Target, bacterial peptide deformylase: MANLPIIQPDNPILRKRAHKVTSFDAKFQKLIDDMVETLEKAPGVGLAAPQVAVSLRVFIARLPDDEQSKQEYGENAGVLFVFANPEFVKTSKSMVEGVEGCLSIPGWVGTVDRHEEVVIRGQDRHGKPIKMKAKGWLARVFQHEADHLDGRLYIDIAKDVWQPDDEEDQPADEMNAEKRPE

Starting nanobody, numbered sequentially along the chain: QVQLQESGGGLVQAGGSLRLSCAASGRTFGIVAMGWFRQAPGKEREFVATILTGIGKTYYTDSVKGRFTISRDNAKNTVYLQMNSLKPDDTAVYYCAASSLRGGPVNSPASYNYWGQGTQVTVSS

Predicted starting complex, target first:
């Protein structure tokens, strides 16, 4: 198992449409294991294969399993989801705004509207068909990670983009206006 | 490693006002949102208001729009909830919350990973 380097937007792989997964062999299983290790060591809840320089249509997601997450997401809290070749079958009319970040765009966040609920289908890591309904944070993560498979970044659709405070001894109220990255 | 300290709760007559404060201390870098939730006896914790720390954008639950105002001190580590035209239905324990997480909806408790101990607000009729 290896911790994979996470690439940034200057790498053109992040802006390409990723290729369909057609083989669920041992090499693919190693990719999933490496992505899981990479996600566990990073401050995020989702990771798409293009972010680790692999142009395949697969992503992983895992929400926290703390008490608040268990209360809101039940059996889905702390569960590793793997979606190969994902498609959204339905999306709600309702949208919810949230603050998103991306492991490929370190130090930046933005406000993004996402569908509150989605129905997603695809294949698990062994190629078995799967379909589920997702809400809230889980739905947001699925939409965010699926965008990577089409070369889309959250900054393409964010309403606001900024750098949060990241220094402990920063002078009070000294905040520079931040430019949108890209 | 972020501590949140609420103050300003108490007993007030219907139609009155209160101002809640929440001071954040510890490792506050990376906080992107601070806000208020409330919990009445026997009910689930409910979103009240949040402010995005970097840009000052605010969000409110519908039942408090026009009555409550969330604001942030220019020092950026303290948020306030000005509560006007209080109603008995506003009676609850009010919790300050902060988030260093990415991706959660602003109105979801699971999106916030730091919580205060709460301050009681009681609105008498």
């Amino acid at each position: 198992m290896a911790n994979l380097p996470i690439i940034q937007p200057d790498n053109p792989i992040l802006r390409k449409r990723a290729h369909k997964v057609t083989s669920f062999d041992a090499k693919f299983q190693k990719l999933i294991d490496d992505m899981v290790e990479t996600l566990e060591k990073a401050p995020g809840v989702g990771l798409a294969a293009p972010q680790v320089a692999v142009s395949l249509r697969v992503f992983i997601a895992r929400l926290p399993d703390d008490e608040q997450s268990k209360q809101e997401y039940g059996e889905n809290a702390g569960v590793l989801f793997v979606f190969a070749n994902p498609e959204f079958v339905k999306t709600s009319k309702s949208m919810v705004e949230g603050v998103e970040g991306c492991l490929s765009i370190p130090g930046w966040v933005g406000t993004v509207d996402r569908h509150e609920e989605v129905v997603i289908r695809g294949q698990d890591r062994h190629g078995k068909p799967i379909k589920m309904k997702a809400k809230g944070w889980l739905a947001r993560v699925f939409q965010h990670e699926a965008d990577h498979l089409d070369g889309r970044l959250y900054i393409d659709i964010a309403k606001d983009v900024w750098q949060p405070d990241d220094e402990e001894d920063q002078p009070a109220d000294e905040m520079n206006a931040e430019k949108r990255p890209e | 490693q972020v501590q949140l300290q609420e103050s300003g709760g108490g007993l007030v007559q219907a139609g009155g006002s209160l101002r809640l404060s929440c001071a954040a201390s510890g490792r506050t870098f990376g906080i992107v949102a601070m806000g208020w939730f409330r919990q009445a006896p026997g009910k689930e914790r409910e979103f009240v208001a949040t402010i995005l720390t970097g840009i000052g954008k605010t969000y409110y639950t519908d039942s408090v729009k026009g009555r409550f105002t969330i604001s942030r001190d220019n020092a950026k580590n303290t948020v306030y909830l000005q509560m006007n035209s209080l109603k008995p239905d506003d009676t609850a324990v009010y919790y300050c919350a902060a988030s260093s997480l990415r991706g959660g909806p602003v109105n979801s408790p699971a999106s916030y990973n730091y919580w205060g101990q709460g301050t009681q607000v009681t609105v008498s009729s």

Every structure and every effect on binding described here comes from computation, not from experiment.

## Step 1: I55T+G104D

Q: The binder's Ile55, in CDR2, rests against the target's Asp160 and Trp162, while Gly104, in CDR3, skims its Gly98, Val99, Trp137 and Arg140. What does I55T+G104D do?

A: It brings a large predicted loss, and the model finds no reliable placement for the binder. Threonine offers less hydrophobic surface, and aspartate adds bulk and charge where there was no side chain. Either could be responsible. The starting design stays.

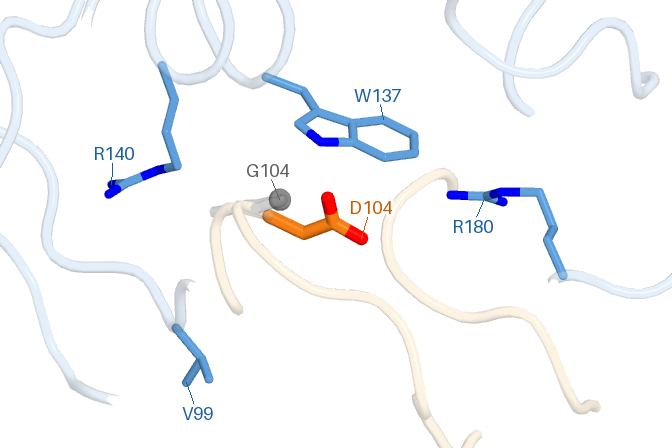
G104D near the target's Val99, Trp137 and Arg140, with the old side chain gray, the new one orange and target residues blue. Dashes in these pictures mark polar contacts in a single prediction; the discussion ignores those that don't recur across predictions.

## Step 2: F29G

Q: The binder's Phe29, in CDR1, lies against the target's Asp166. What happens when F29G removes the ring?

A: Predicted binding is essentially unchanged, so the change is not kept. Gly29 only grazes the target's Asp165, Asp166 and Glu167. An aromatic ring probably gains little from such an acidic loop.

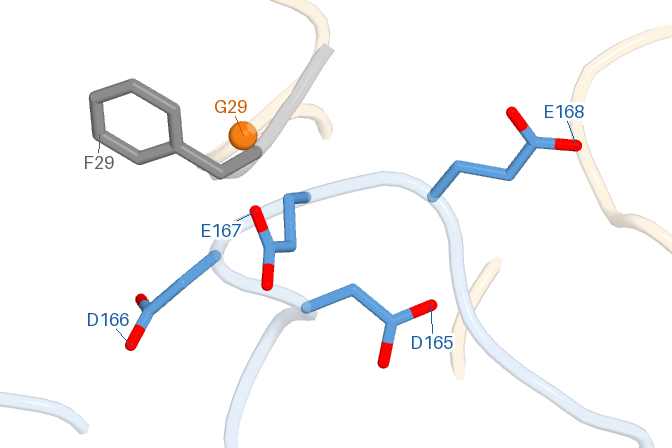
F29G beside the target's Asp165, Asp166 and Glu167.

## Step 3: P105H

Q: In CDR3, Pro105 nestles against the target's Val96, Gly136 and Trp137. How does P105H fare?

A: It underperforms in silico and is dropped. His105 hydrogen bonds to the target's Arg140 and the backbone of Gly136, but no longer packs against Trp137, and the binder's Gly103 loses its backbone bond to Arg140. The new polar contacts may not repay the loss of proline's stiffness and nonpolar fit.

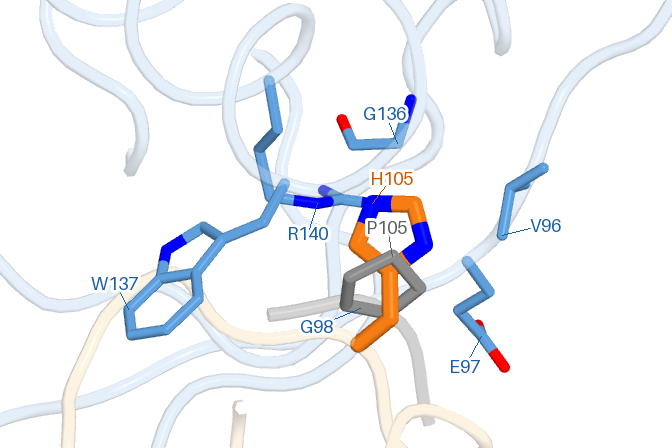
P105H among the target's Val96, Gly136, Trp137 and Arg140.

## Step 4: G104R

Q: The binder's Gly104 sits in light contact with the target's Gly98, Val99, Trp137 and Arg140. What comes of G104R?

A: The design is far less likely to bind, by the model, which cannot settle on a complex. It is discarded. Both aspartate and arginine have now accompanied a large loss here, so the likely issue is limited room, or a backbone shape that needs glycine, more than the sign of the charge.

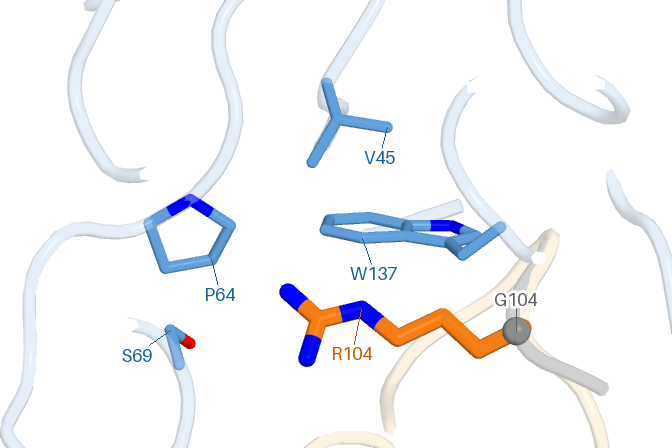
G104R with the target's Val45, Pro64, Ser69 and Trp137.

## Step 5: F29V

Q: F29V swaps the binder's ring, which leans on the target's Asp166, for a small branched side chain. Does it matter?

A: The prediction barely moves, and Phe29 stays. Val29 touches the target's Asp166 and Glu167, but with phenylalanine, glycine and valine performing alike, packing here seems to count for little.

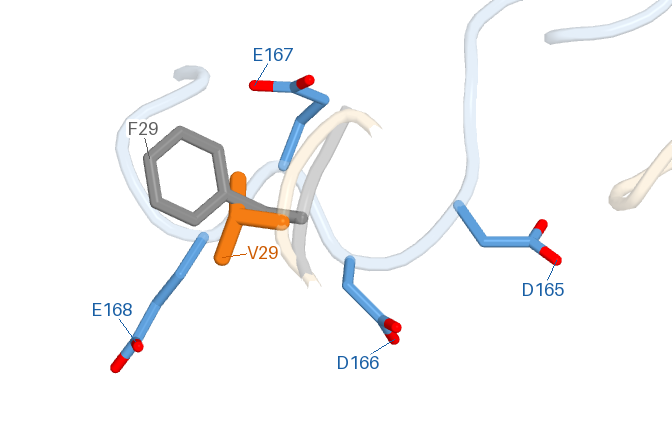
F29V next to the target's Asp166 and Glu167.

## Step 6: R27N

Q: Arg27, in CDR1, has no lasting contact with the target. What is the effect of R27N?

A: There is no real predicted gain or loss, and the change is left behind. Asn27 also stays clear of the target, which probably explains why the charge is dispensable. The binder's Ile55 picks up the target's Ala172, to no evident benefit.

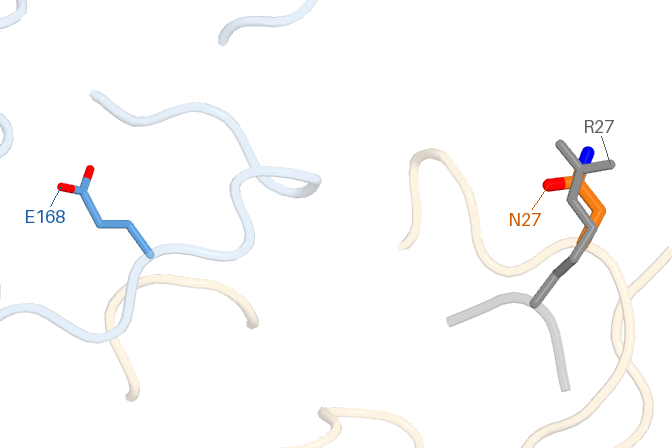
R27N and the target's Glu168.

## Step 7: G103L

Q: Gly103, in CDR3, uses its backbone to hydrogen bond with the target's Val99 backbone and with Arg140. What does G103L bring?

A: A predicted gain, making this the best design so far. Leu103 trades those bonds for a backbone bond to the target's Trp137 and packs against Val99, Glu100, Gly101 and Val109. Its neighbor Arg102 shifts to form a salt bridge with the target's Asp66. Leucine plausibly buries surface that glycine left uncovered.

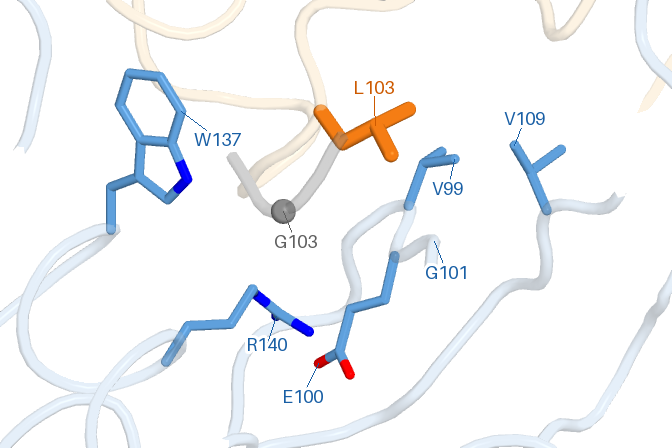
G103L among the target's Val99, Glu100, Gly101, Val109 and Trp137.

## Step 8: F29S+A110M

Q: With Leu103 in place, the binder's Phe29 has no stable target contact. Ala110, in CDR3, touches the target's Tyr73 and Trp137 and bonds through its backbone to Glu72. How does F29S+A110M compare?

A: The pair outperforms in silico, and both changes carry forward. Ser29 meets the target's Asp166, while Met110 stretches across Pro64, Gln68, Ser69, Glu72, Tyr73 and Trp137. The binder repositions, bringing Leu103 against the target's Arg140 and Val141, and Arg102 exchanges its salt bridge for a backbone bond with the target's Gly101.

Flexible, nonpolar methionine suits this partly aromatic patch and is the likelier contributor, given earlier indifference at position 29, but neither change is tested alone.

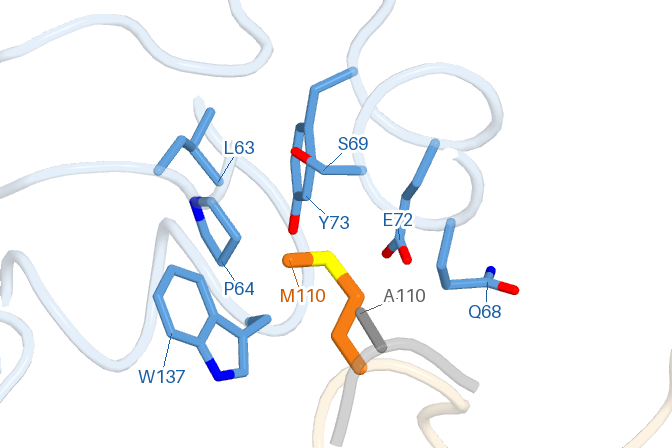
A110M with the target's Pro64, Gln68, Ser69, Glu72, Tyr73 and Trp137.

## Step 9: K57S

Q: Lys57, in CDR2, forms salt bridges with the target's Glu97 and Asp160. What follows from K57S?

A: The design is about as likely to bind as before, by the model, and Lys57 remains. Ser57 makes no persistent contact. Salt bridges can be worth little when water competes for both charges, which may be the case here.

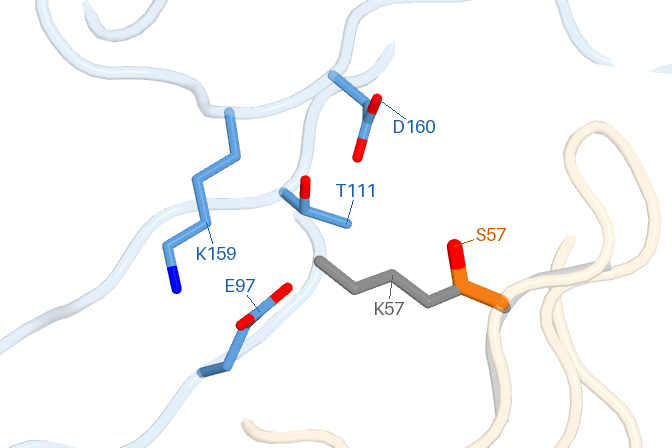
K57S near the target's Glu97, Lys159 and Asp160.

## Step 10: L103G

Q: The binder's Leu103 now packs against the target's Glu100, Arg140, Val141 and His144, with a backbone bond to Trp137. What does L103G do in this setting?

A: The predicted loss is large, so leucine stays. The binder shifts and Gly103 recovers its original bonds to the target's Val99 and Arg140, while Arg102 loses its bond to the target's Gly101. Those restored bonds apparently cannot replace a side chain filling this pocket.

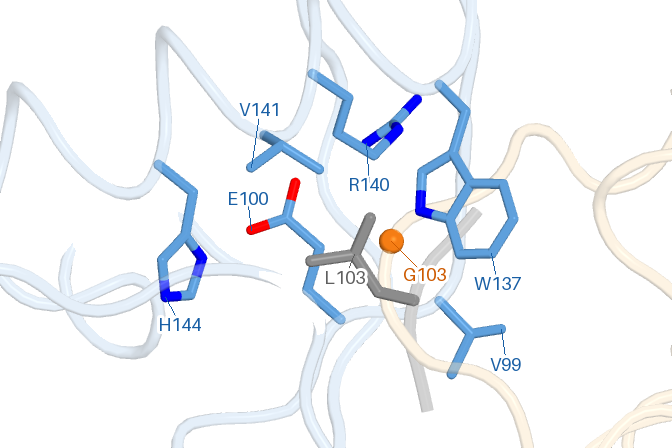
L103G with the target's Val99, Glu100, Arg140, Val141 and His144.

## Step 11: G30I

Q: Gly30, in CDR1, just brushes the target's Asp165. How does G30I turn out?

A: It is less likely to bind, by the model, and is set aside. Ile30 still only brushes Asp165, so local contacts do not explain the result. The binder does move, however, and its Arg102 and Leu103 lose their respective holds on the target's Gly101 and Arg140. A branched residue may reshape CDR1 enough to disturb CDR3.

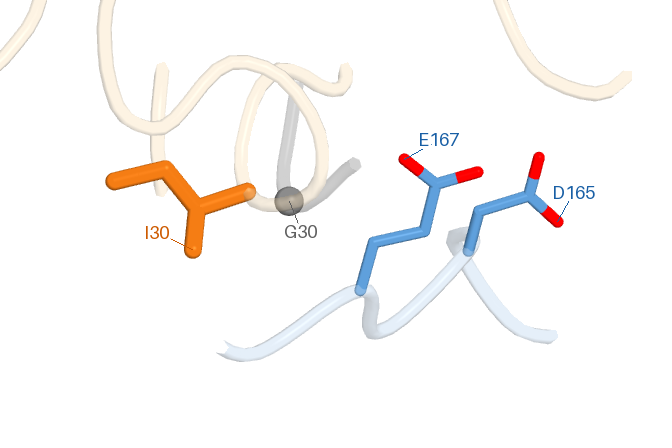
G30I beside the target's Asp165 and Glu167.

## Step 12: L103F

Q: L103F puts an aromatic ring where the binder's leucine meets the target's Glu100, Arg140, Val141 and His144. What is the result?

A: It outperforms leucine in silico and becomes the best design so far. Phe103 keeps that packing and also reaches the target's Val45, although the backbone bond to Trp137 is gone. The progression from glycine to leucine to phenylalanine suggests a pocket that rewards fuller hydrophobic filling.

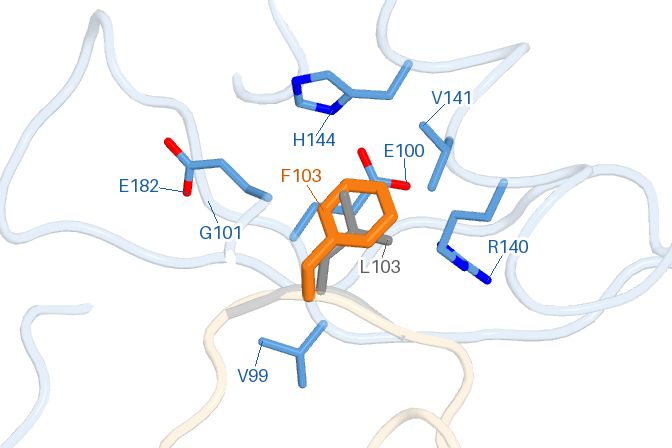
L103F among the target's Glu100, Arg140, Val141 and His144.

## Step 13: N113K

Q: Asn113, in CDR3, makes glancing contact with the target's Glu178. Where does N113K lead?

A: To a predicted loss, so Asn113 is retained. Lys113 forms no lasting contact despite the nearby acid. The binder's Pro105 and Val106 also lose packing against the target's Arg140 and Glu97, respectively, hinting that asparagine helps support the loop's shape.

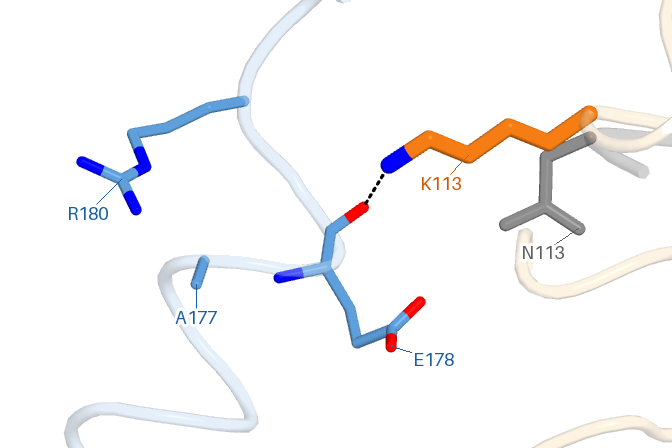
N113K near the target's Ala177, Glu178 and Arg180.

## Step 14: Y114F

Q: The binder's Tyr114 also lies just within reach of the target's Glu178. What happens when Y114F removes its hydroxyl?

A: The two versions perform alike in silico, and tyrosine stays. Phe114 has no consistent target contact, so the hydroxyl appears to add little.

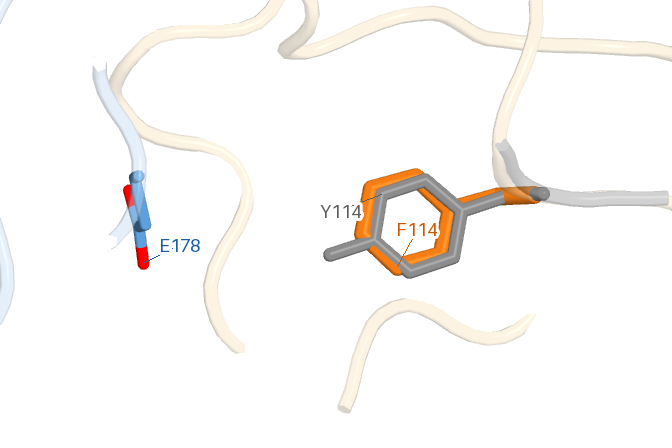
Y114F and the target's Glu178.

## Step 15: P109A+M110A

Q: The binder's Pro109 grazes the target's Gln68. Met110 covers the target's Pro64, Gln68, Ser69, Tyr73 and Trp137, with a backbone bond to Arg180. How does P109A+M110A do?

A: It underperforms in silico and is not adopted. Ala109 packs against the target's Gln68 and bonds through its backbone to Glu72, but Ala110 hardly reaches the patch methionine covered. That lost packing is a plausible cause, though removing proline may contribute too.

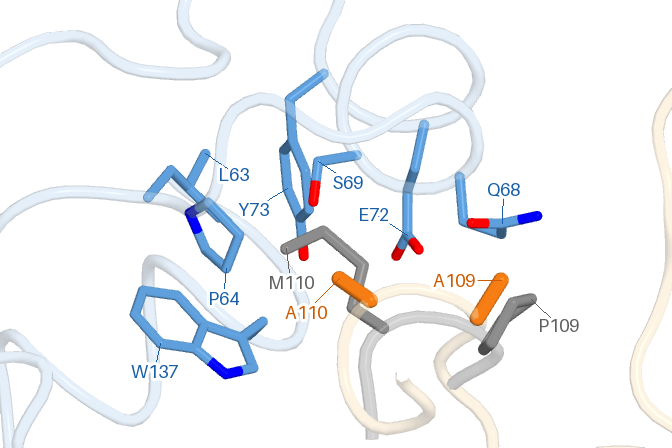
P109A+M110A with the target's Pro64, Gln68, Ser69, Glu72, Tyr73 and Trp137.

## Step 16: P105I+N107D

Q: The binder's Pro105 now sits against the target's Trp137 and Arg140, and Asn107 lightly touches its Val96. What does P105I+N107D produce?

A: A large predicted loss, and both changes are dropped. Ile105 still contacts the target's Trp137 and Arg140 and adds Gly136, while Asp107 has no regular partner. The binder shifts, and Val106 loses its packing on the target's Glu97. A loop deprived of proline or an unwelcome negative charge could each explain this.

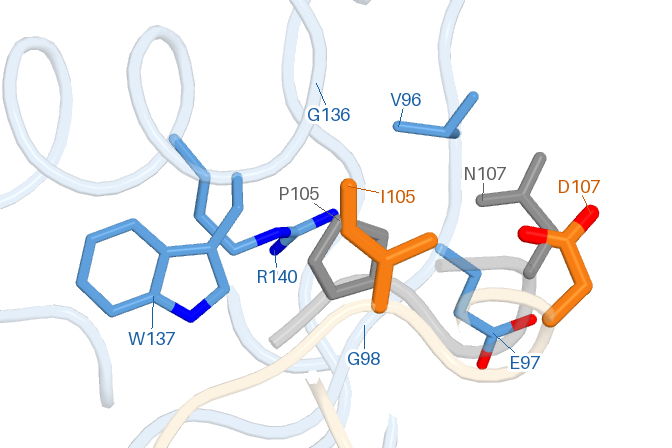
P105I+N107D near the target's Val96, Glu97, Gly136, Trp137 and Arg140.

## Step 17: P109V

Q: The binder's Pro109 has only faint contact with the target's Gln68. What difference does P109V make?

A: Practically none, by the model, so proline stays. The new valine makes a backbone hydrogen bond to the target's Gln68. This proline seems replaceable, which points toward M110A as the cost in step 15, without proving it.

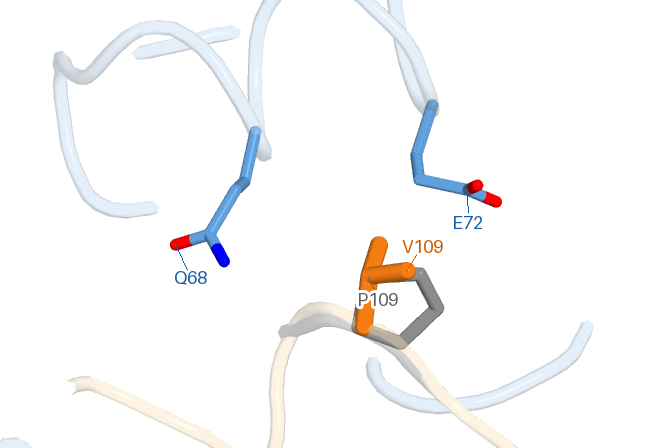
P109V beside the target's Gln68 and Glu72.

## Step 18: P105Y+S108T

Q: The binder's Pro105 packs against the target's Trp137 and Arg140, while Ser108 skims its Glu72 and Trp137. How does P105Y+S108T fare?

A: It underperforms by a wide margin in silico and is not kept. Tyr105 spreads over the target's Val96, Glu97, Gly98, Gly136, Trp137 and Arg140, hydrogen bonding to Arg140 and the Gly136 backbone. Thr108 has no steady contact. The binder shifts, and its Leu52 and Tyr59 lose packing on the target's Val99 and Glu97, respectively. Every design lacking Pro105 has fared worse, suggesting that it sets the loop's shape, though only P105H isolates the position.

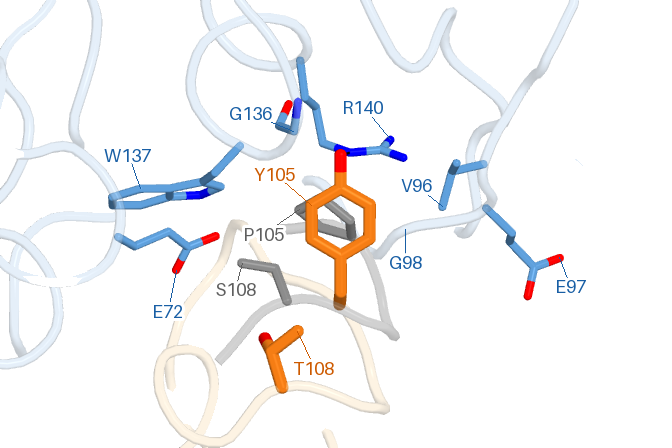
P105Y+S108T with the target's Glu72, Val96, Glu97, Gly136, Trp137 and Arg140.

## The resulting design

The best design overall comes from step 12 and differs from the start by F29S+G103F+A110M. It is far more likely to bind, by the model, and its interface is predicted with confidence.

Final sequence: QVQLQESGGGLVQAGGSLRLSCAASGRTSGIVAMGWFRQAPGKEREFVATILTGIGKTYYTDSVKGRFTISRDNAKNTVYLQMNSLKPDDTAVYYCAASSLRFGPVNSPMSYNYWGQGTQVTVSS

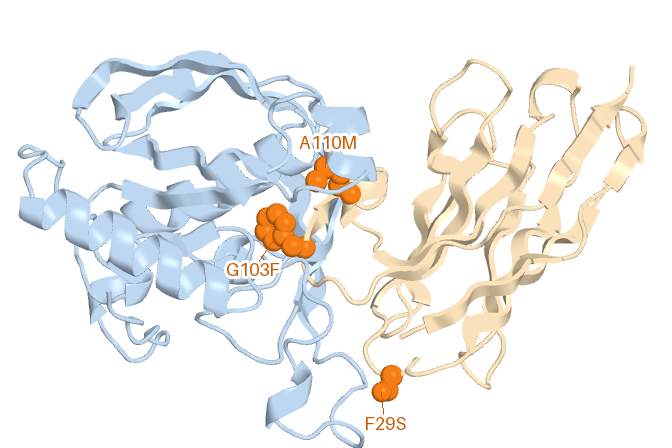
The whole final complex, with the target pale blue, the binder pale orange and side chains that differ from the start as orange spheres.

## What this target wants

The predictions favor an interface carried by CDR3. Binder position 103 does best with a large hydrophobic side chain, phenylalanine among those tried, against the target's Val45, Glu100, Arg140, Val141 and His144. Position 110 appears to suit a long nonpolar one, such as methionine, reaching the target's Pro64, Tyr73 and Trp137.

The predictions also favor keeping Gly104 and Pro105, the latter resting on the target's Trp137 and Arg140. The backbones of the binder's Arg102, Gly104 and Val106 pair with those of the target's Gly101, Val99 and Glu97, respectively. In CDR2, Leu52 and Ile55 cover the target's Trp162 and Tyr59 bonds to its Glu97, though none of these is tested alone.

Binder positions 27, 29, 57, 109 and 114 tolerate the substitutions tried. By the model, the things to avoid are emptying the pocket at 103, adding a charged side chain at 104, replacing Pro105 even for extra hydrogen bonds, and placing isoleucine at 30 or lysine at 113.